Residue-by-residue replacements in a minibinder against a PepSY domain-containing protein

The target is a PepSY domain-containing protein from a Candidatus Woesearchaeota archaeon.

Target sequence: MQEKEDSTDAFDCYDRITKSPEFAGKKDKIDYLAHFFVMLDSKFQKLSNWQIGFYNKKEDLVIVFELTQDSSIKMTESKPLKLKEQHIVEELSLNEVKINFETALENLKKIMNEKYPGNFPMKTMVLLQEKEKIPIWNLTVVTNTYNTLNVKLDAKTGKVIDHSLSSLLSWGTK
Starting binder sequence: MDDEEKKKFAARIIRPLMLRSDLEFLSKAMVSNMMKLFKEDLPDLFEAFDEFLDDDDDDDDDDDDDDDDDDDDD

Every structure and every binding outcome below is a computed estimate, not a measurement, and would need experiments to confirm it.

1. The first round makes three replacements in the loop joining the binder's two helices: aspartate 22 to leucine, phenylalanine 25 to tyrosine and leucine 26 to histidine. In this triple variant, the interaction with the target is predicted to be weakened. In the starting design, Asp22 forms a salt bridge with the target's Lys131, Phe25 packs against Pro80, Lys82 and Val89, and Leu26 shares a backbone hydrogen bond with Leu81. The model can't place any of the three new residues reliably. Leucine has no charge to offer Lys131, which may contribute, but the round can't separate the three. The starting design stays the current lead.

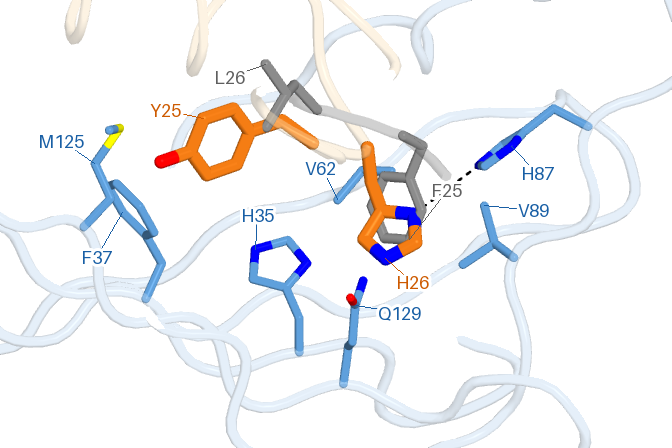
Phenylalanine 25 to tyrosine and leucine 26 to histidine, with the old side chains in gray, the new ones in orange and target residues including His35, Val62, His87 and Val89 in blue. Only one of the repeated predictions is pictured each time, with dashes for its possible hydrogen bonds; the text goes by what most predictions agree on, which may be fewer bonds.

2. Next is a single replacement near the end of helix 1, serine 21 to alanine. What is modeled here appears to leave predicted binding unaffected. Ser21 makes a backbone hydrogen bond to the target's Asn138 and a second hydrogen bond to Thr140. Alanine keeps the first, because it comes from the backbone, and trades the second for packing on Thr140. The lost side-chain bond seems to be worth little here. The lead doesn't change.

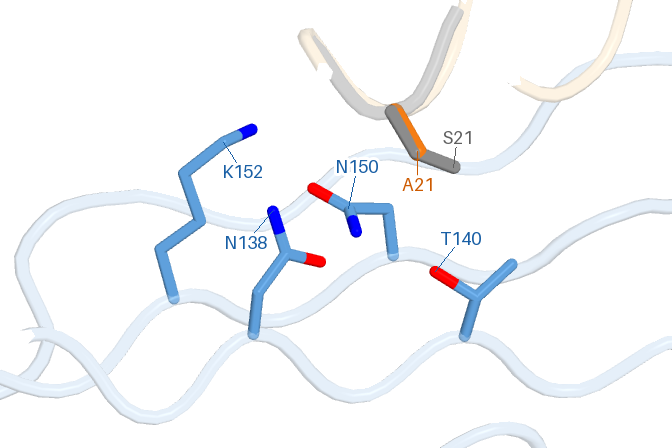
Serine 21 to alanine, shown with the target's Asn138, Thr140, Asn150 and Lys152.

3. This round tests leucine 19 to phenylalanine, in helix 1. Model check passed, predicted affinity flat. Leu19 packs on the target's Leu83, whereas the phenylalanine packs on Trp171 instead, and neighboring Pro16 picks up Leu168. One greasy contact replaces another, which may be why the result is level. The current lead keeps its leucine.

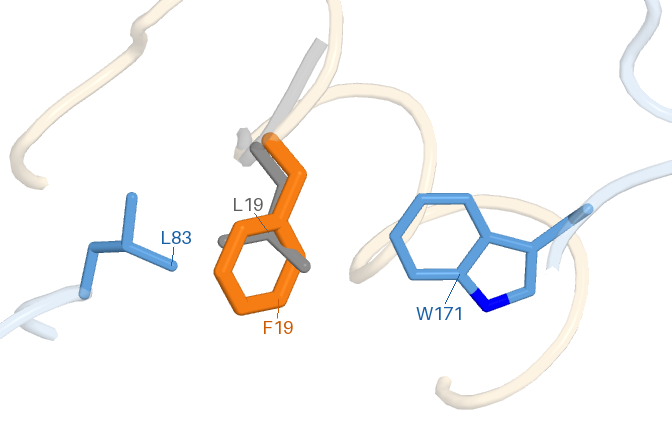
Leucine 19 to phenylalanine, shown with the target's Leu83 and Trp171.

4. Two replacements come together here: glutamate 24 to lysine in the loop and aspartate 44 to glycine in helix 2. In this double variant, the interaction with the target is predicted to be weakened. Glu24 is well connected: it has a backbone hydrogen bond with the target's Leu83, a hydrogen bond to His87, and packing on His87 and Lys131. Asp44 only grazes Tyr146. Neither new residue gets a reliable placement. Lysine would put a second positive charge near Lys131, a plausible cause, though glycine 44 isn't ruled out. The lead stands.

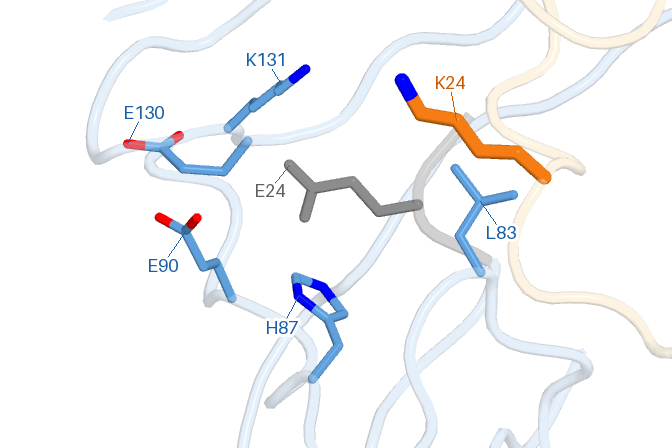
Glutamate 24 to lysine, laid onto the earlier design's pose, with the target's Leu83, His87, Glu90, Glu130 and Lys131.

5. Back in the loop, leucine 23 becomes methionine and phenylalanine 25 becomes tyrosine. What is modeled is the pair, and it appears to enhance predicted binding to the target. Leu23 packs on the target's Asn138, while Met23 makes only light contacts, spread over Leu83, Met125, Leu127, Asn138 and Thr140. Tyr25 keeps the old packing on Pro80, Lys82 and Val89, and adds Val62 and His35, with a hydrogen bond to His35. Tyrosine stays aromatic while gaining a polar hydroxyl, which probably helps, but the pair isn't split. Tyr25 also appears in round 1, so it isn't sufficient by itself. Both replacements carry forward in the new current lead.

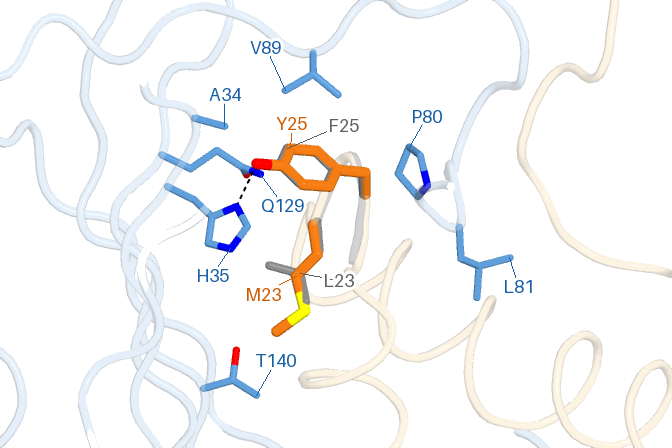
Phenylalanine 25 to tyrosine and leucine 23 to methionine, shown with target residues including His35, Pro80, Val89 and Thr140.

6. Helix 1 now gets arginine 20 to leucine, alone. Model check passed, predicted affinity up. Arg20 packs only on the target's Trp171. Leu20 keeps that contact and adds Thr148 and Ser166, while nearby Leu17 gains Val142 and Leu168 but gives up Trp171. An uncharged, greasy side chain probably sits more comfortably against this surface than a charged one. As a single replacement, it earns the credit itself, and Leu20 joins the current lead.

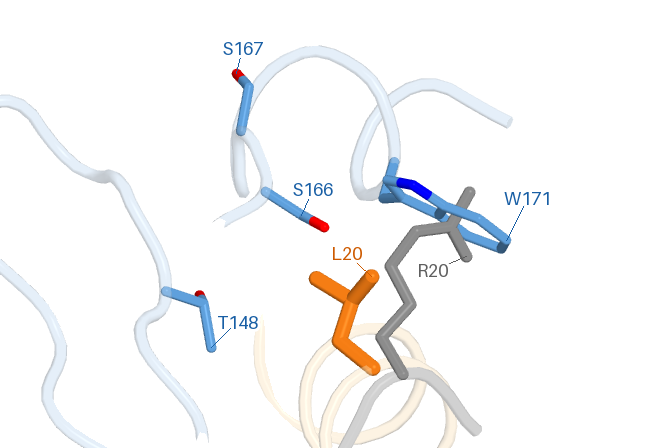
Arginine 20 to leucine, shown with the target's Thr148, Ser166, Ser167 and Trp171.

7. Three replacements follow: leucine 20 to glutamine, leucine 26 to tyrosine and, in helix 2, glutamate 40 to tryptophan. In this variant, the interaction with the target is predicted to be greatly weakened. Gln20 hydrogen-bonds to the target's Thr148 and to the backbone of Ser167, but loses Trp171. Tyr26 keeps the backbone bond with Leu81 and adds packing on Leu83. Trp40 loses Glu40's salt bridge with Lys123 and finds no lasting contact. The new hydrogen bonds evidently don't make up for the rest, though which replacement costs most is unknown. The lead is unchanged.

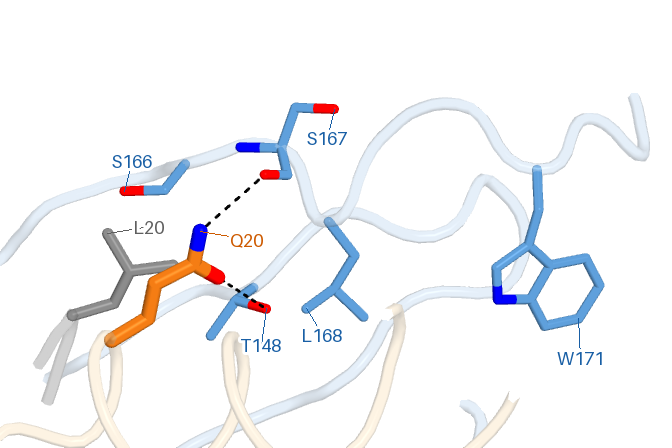
Leucine 20 to glutamine, shown with the target's Thr148, Ser166, Ser167, Leu168 and Trp171.

8. This round combines proline 16 to arginine and methionine 18 to glutamine in helix 1 with phenylalanine 52 to isoleucine in helix 2. What is modeled is the trio, and it appears to leave predicted binding about where it was. Arg16 keeps the target's Trp171 and swaps Gly172 for Leu168. Gln18 gives up packing on Leu81 and Lys82, keeps Leu83, and hydrogen-bonds to the backbone of Leu81. Ile52 holds Leu169 but loses Ser170 and Thr173. Asp22 also regains its salt bridge with Lys131, so gains and losses may cancel. None of the three is carried forward.

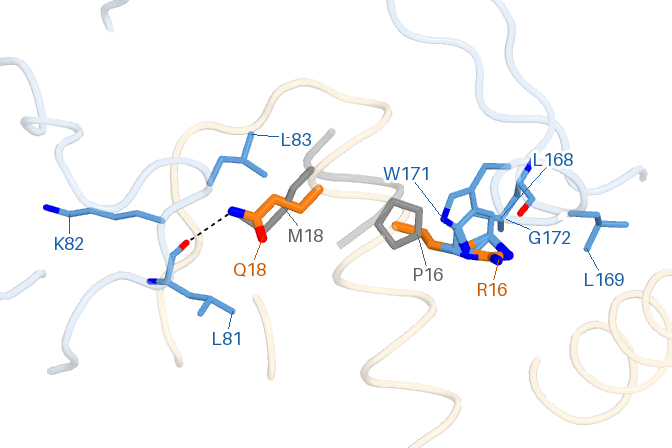
Proline 16 to arginine and methionine 18 to glutamine, shown with target residues including Leu81, Leu83, Leu168 and Trp171.

9. Methionine 18 to glutamine now appears on its own. Model check passed, predicted affinity down. The local contacts match those of round 8: a hydrogen bond to the backbone of the target's Leu81 and packing on Leu83, without the packing on Leu81 and Lys82. Polar glutamine is probably a poorer partner than methionine for this leucine-lined spot. The level result in round 8 suggests that its other replacements offset the cost, though the contacts don't show how. Met18 stays in the lead.

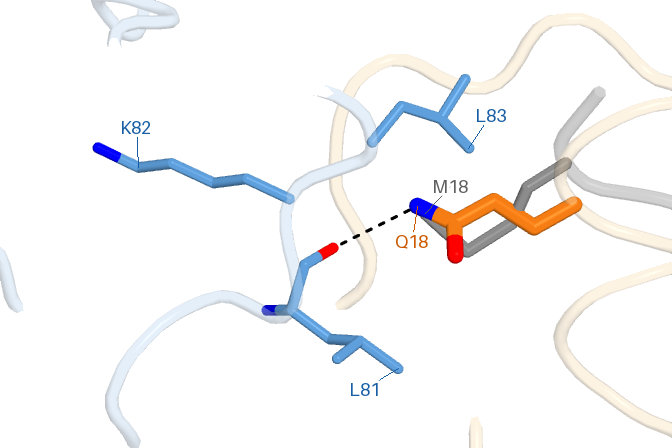
Methionine 18 to glutamine, shown with the target's Leu81, Lys82 and Leu83.

10. Three more arrive together: methionine 18 to leucine, leucine 20 to tryptophan and, in helix 2, methionine 34 to tyrosine. In this variant, the interaction with the target is predicted to be greatly weakened. Leu18 loses the target's Leu81, Trp20 trades Ser166 for Leu168, and Tyr34 keeps Met125 but loses Met39. Leu17 also drops Met125 and Val142. Bulky tryptophan may push its neighbors out of place, but the round can't single it out. The lead is unchanged.

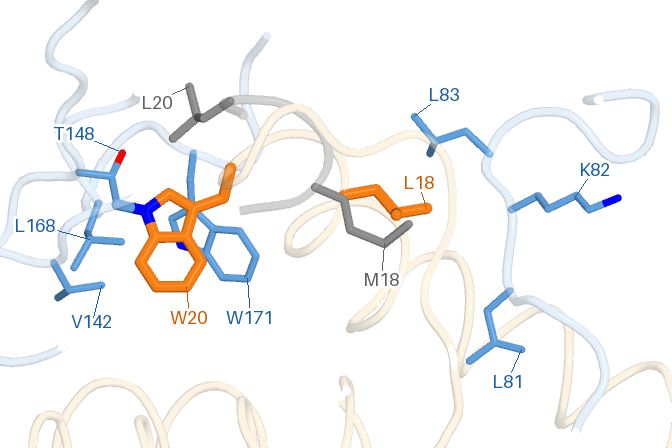
Leucine 20 to tryptophan and methionine 18 to leucine, shown with target residues including Leu81, Leu83, Thr148, Leu168 and Trp171.

11. Helix 2 gets one replacement, phenylalanine 49 to tryptophan. What is modeled here appears to impair predicted binding to the target. Phe49 packs on the target's Leu168, Leu169, Gly172 and Thr173, and tryptophan keeps all but Leu168. Nearby, Phe38 loses Met125 and Ala48 loses Leu169. Both side chains are aromatic, so size is the likelier problem. Phe49 remains in the lead.

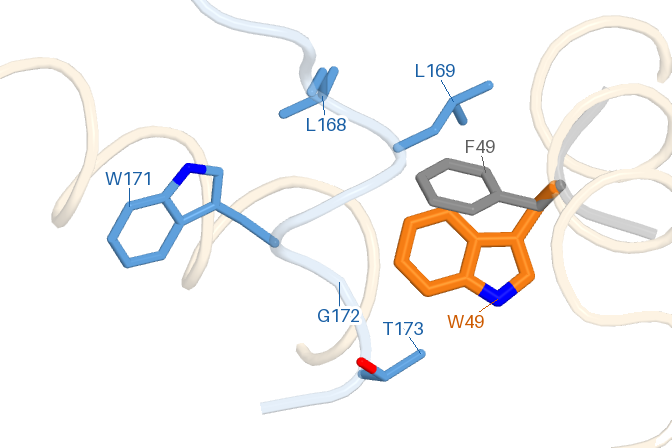
Phenylalanine 49 to tryptophan, shown with the target's Leu168, Leu169, Trp171, Gly172 and Thr173.

12. The next set is alanine 11 to threonine in helix 1, leucine 45 to methionine in helix 2 and aspartate 69 to tyrosine in the tail. Model check passed, predicted affinity up. Met45 keeps Leu45's packing on the target's Tyr146 and adds Met122, perhaps because its side chain is longer. Thr11 loses a faint touch on Gly172, and residue 69 has no lasting contact before or after. Met45 is the most visible local gain, but the credit belongs to the set. All three enter the current lead.

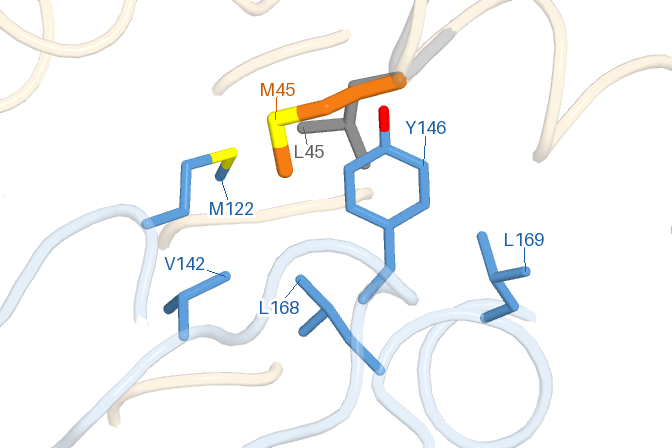
Leucine 45 to methionine, shown with the target's Met122, Val142, Tyr146, Leu168 and Leu169.

13. Leucine 19 to valine in helix 1 is paired with asparagine 33 to threonine in helix 2. In this double variant, the interaction with the target is predicted to be preserved. Val19 keeps the packing on the target's Leu83 and Trp171. Thr33 replaces faint touches on Met39, Ser48 and Gln51 with packing on Met39 and a hydrogen bond to Gln51. That tidier local picture brings no predicted gain, and the contacts don't say why. The lead keeps Leu19 and Asn33.

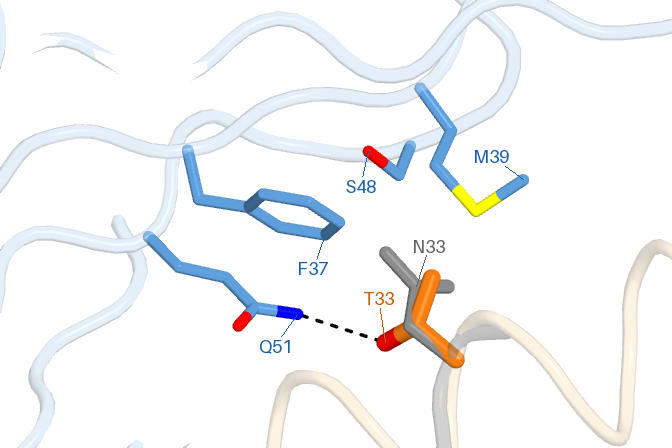
Asparagine 33 to threonine, shown with the target's Phe37, Met39, Ser48 and Gln51.

14. Helix 1 takes two replacements, leucine 17 to arginine and leucine 20 to phenylalanine. What is modeled is the pair, and it appears to impair predicted binding severely. Leu17 packs on the target's Met125, Val142, Thr148 and Leu168, and Leu20 on Thr148, Ser166, Leu168 and Trp171. Neither new residue can be placed with confidence. A charged arginine is a poor match for Leu17's mostly greasy surroundings, though phenylalanine 20 may share the blame. Both leucines stay.

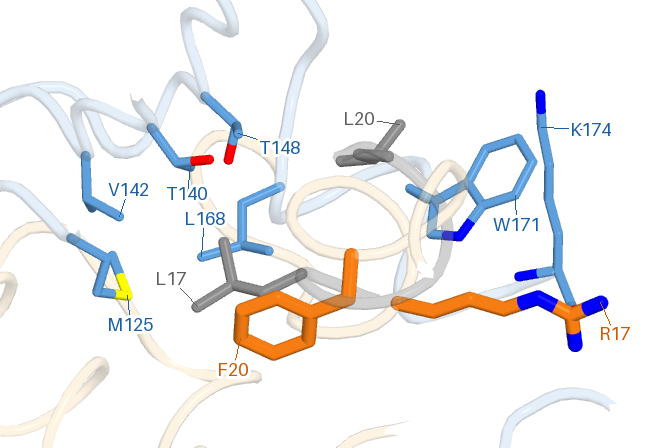
Leucine 20 to phenylalanine and leucine 17 to arginine, laid onto the earlier design's pose, with target residues including Met125, Val142, Leu168 and Trp171.

15. This round joins serine 21 to alanine with two helix 2 replacements, leucine 37 to phenylalanine and leucine 53 to histidine. Model check passed, predicted affinity up. Phe37 keeps Leu37's packing on the target's Met39 and Leu47 and its backbone bond to Lys123, and adds Ser48, as a larger side chain might. His53 exchanges packing on Thr173 for a hydrogen bond to the backbone of Leu169. Ala21 behaves as in round 2, where it is neutral alone. Thr11 now hydrogen-bonds with the backbone of Thr173, though Phe49 loses Leu168 and Leu169. The gain can't be assigned to one replacement, and all three join the current lead.

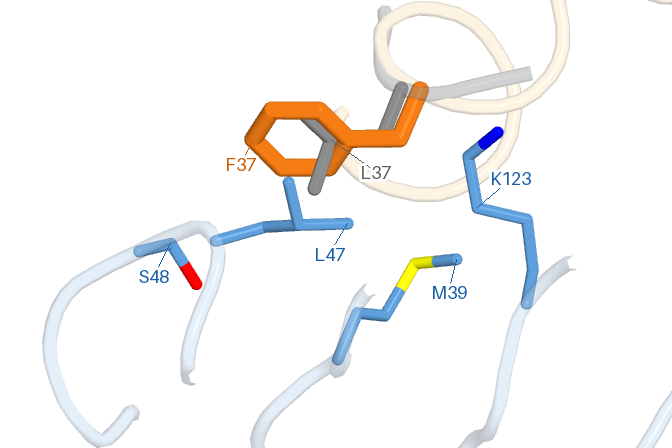
Leucine 37 to phenylalanine, shown with the target's Met39, Leu47, Ser48 and Lys123.

16. Here glutamate 40 to proline is tried alone in helix 2. In this variant, the interaction with the target is predicted to be preserved. Glu40's salt bridge with the target's Lys123 disappears, and proline puts no lasting contact in its place. Asp41 still pairs with the same lysine, which may cover the loss. Proline often disturbs helices, so the level prediction deserves caution. The lead keeps Glu40.

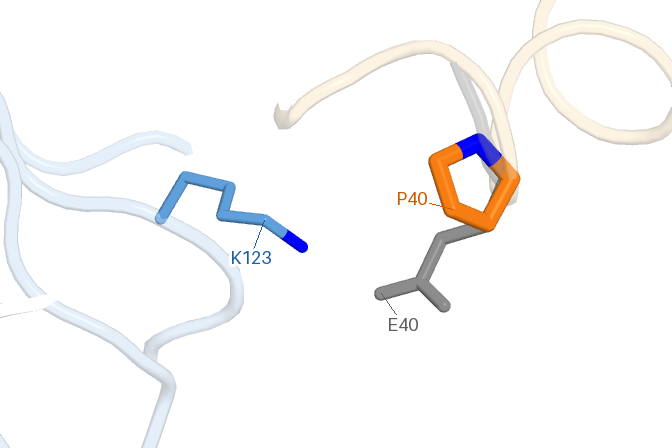
Glutamate 40 to proline, shown with the target's Lys123.

17. Last comes aspartate 57 to threonine, in the tail after helix 2. What is modeled here appears to leave predicted binding to the target unaffected. Neither side chain has a lasting contact with the target, which fits the level result. The lead keeps Asp57.

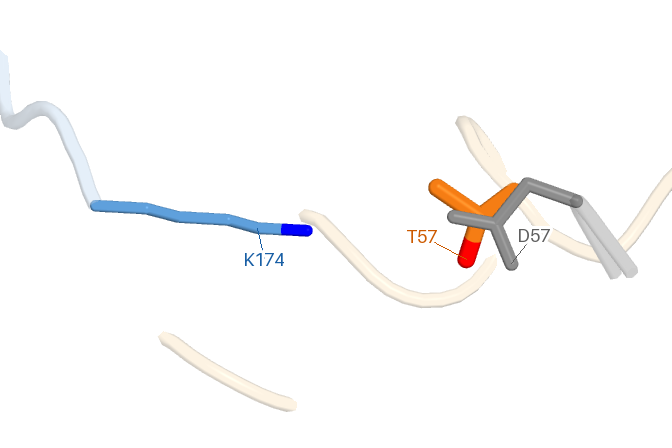
Aspartate 57 to threonine, shown with the target's Lys174.

The overall best is therefore the lead from round 15, predicted to bind far better than the starting design.

Final binder sequence: MDDEEKKKFATRIIRPLMLLADMEYLSKAMVSNMMKFFKEDLPDMFEAFDEFHDDDDDDDDDDDDDDDYDDDDD

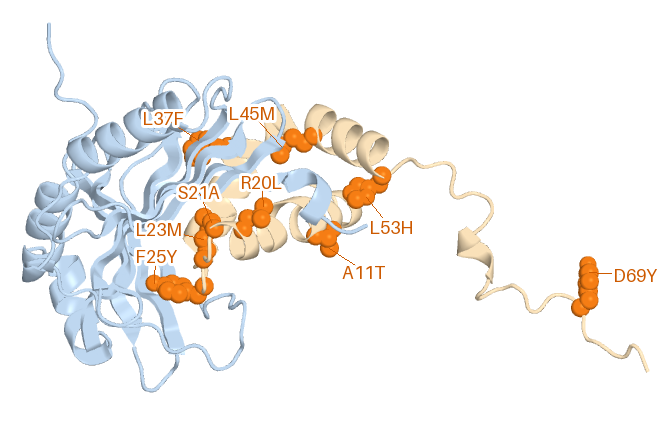
The whole final complex, with the target in pale blue, the binder in pale orange and the side chains that differ from the start as orange spheres.

What does this target want from a binder? The predictions favor a greasy face on helix 1. Leucine at 20 is the clearest case: it beats arginine on its own, and the variants carrying glutamine, tryptophan or phenylalanine there all fall far behind, though always with other replacements alongside. Leu17 belongs to the same patch, and arginine there is a likely liability. Met18 should stay greasy, since glutamine alone is predicted to cost affinity. Position 19 tolerates leucine or phenylalanine, and probably valine.

In the loop, the predictions favor acids at 22 and 24, facing the target's Lys131, and tyrosine at 25, which reaches His35. The support for each comes from combined replacements, so it is suggestive only. On helix 2, phenylalanine at 49 is preferred to tryptophan, while methionine at 45 and phenylalanine at 37 look favorable as parts of successful sets. Glu40 seems dispensable while Asp41 still pairs with Lys123.

The things to avoid are charge or extra bulk in the helix 1 patch, and trading good packing for a hydrogen bond on the assumption that it pays. Serine 21 shows the reverse: a side-chain hydrogen bond can go at no predicted cost when the backbone bond and packing remain.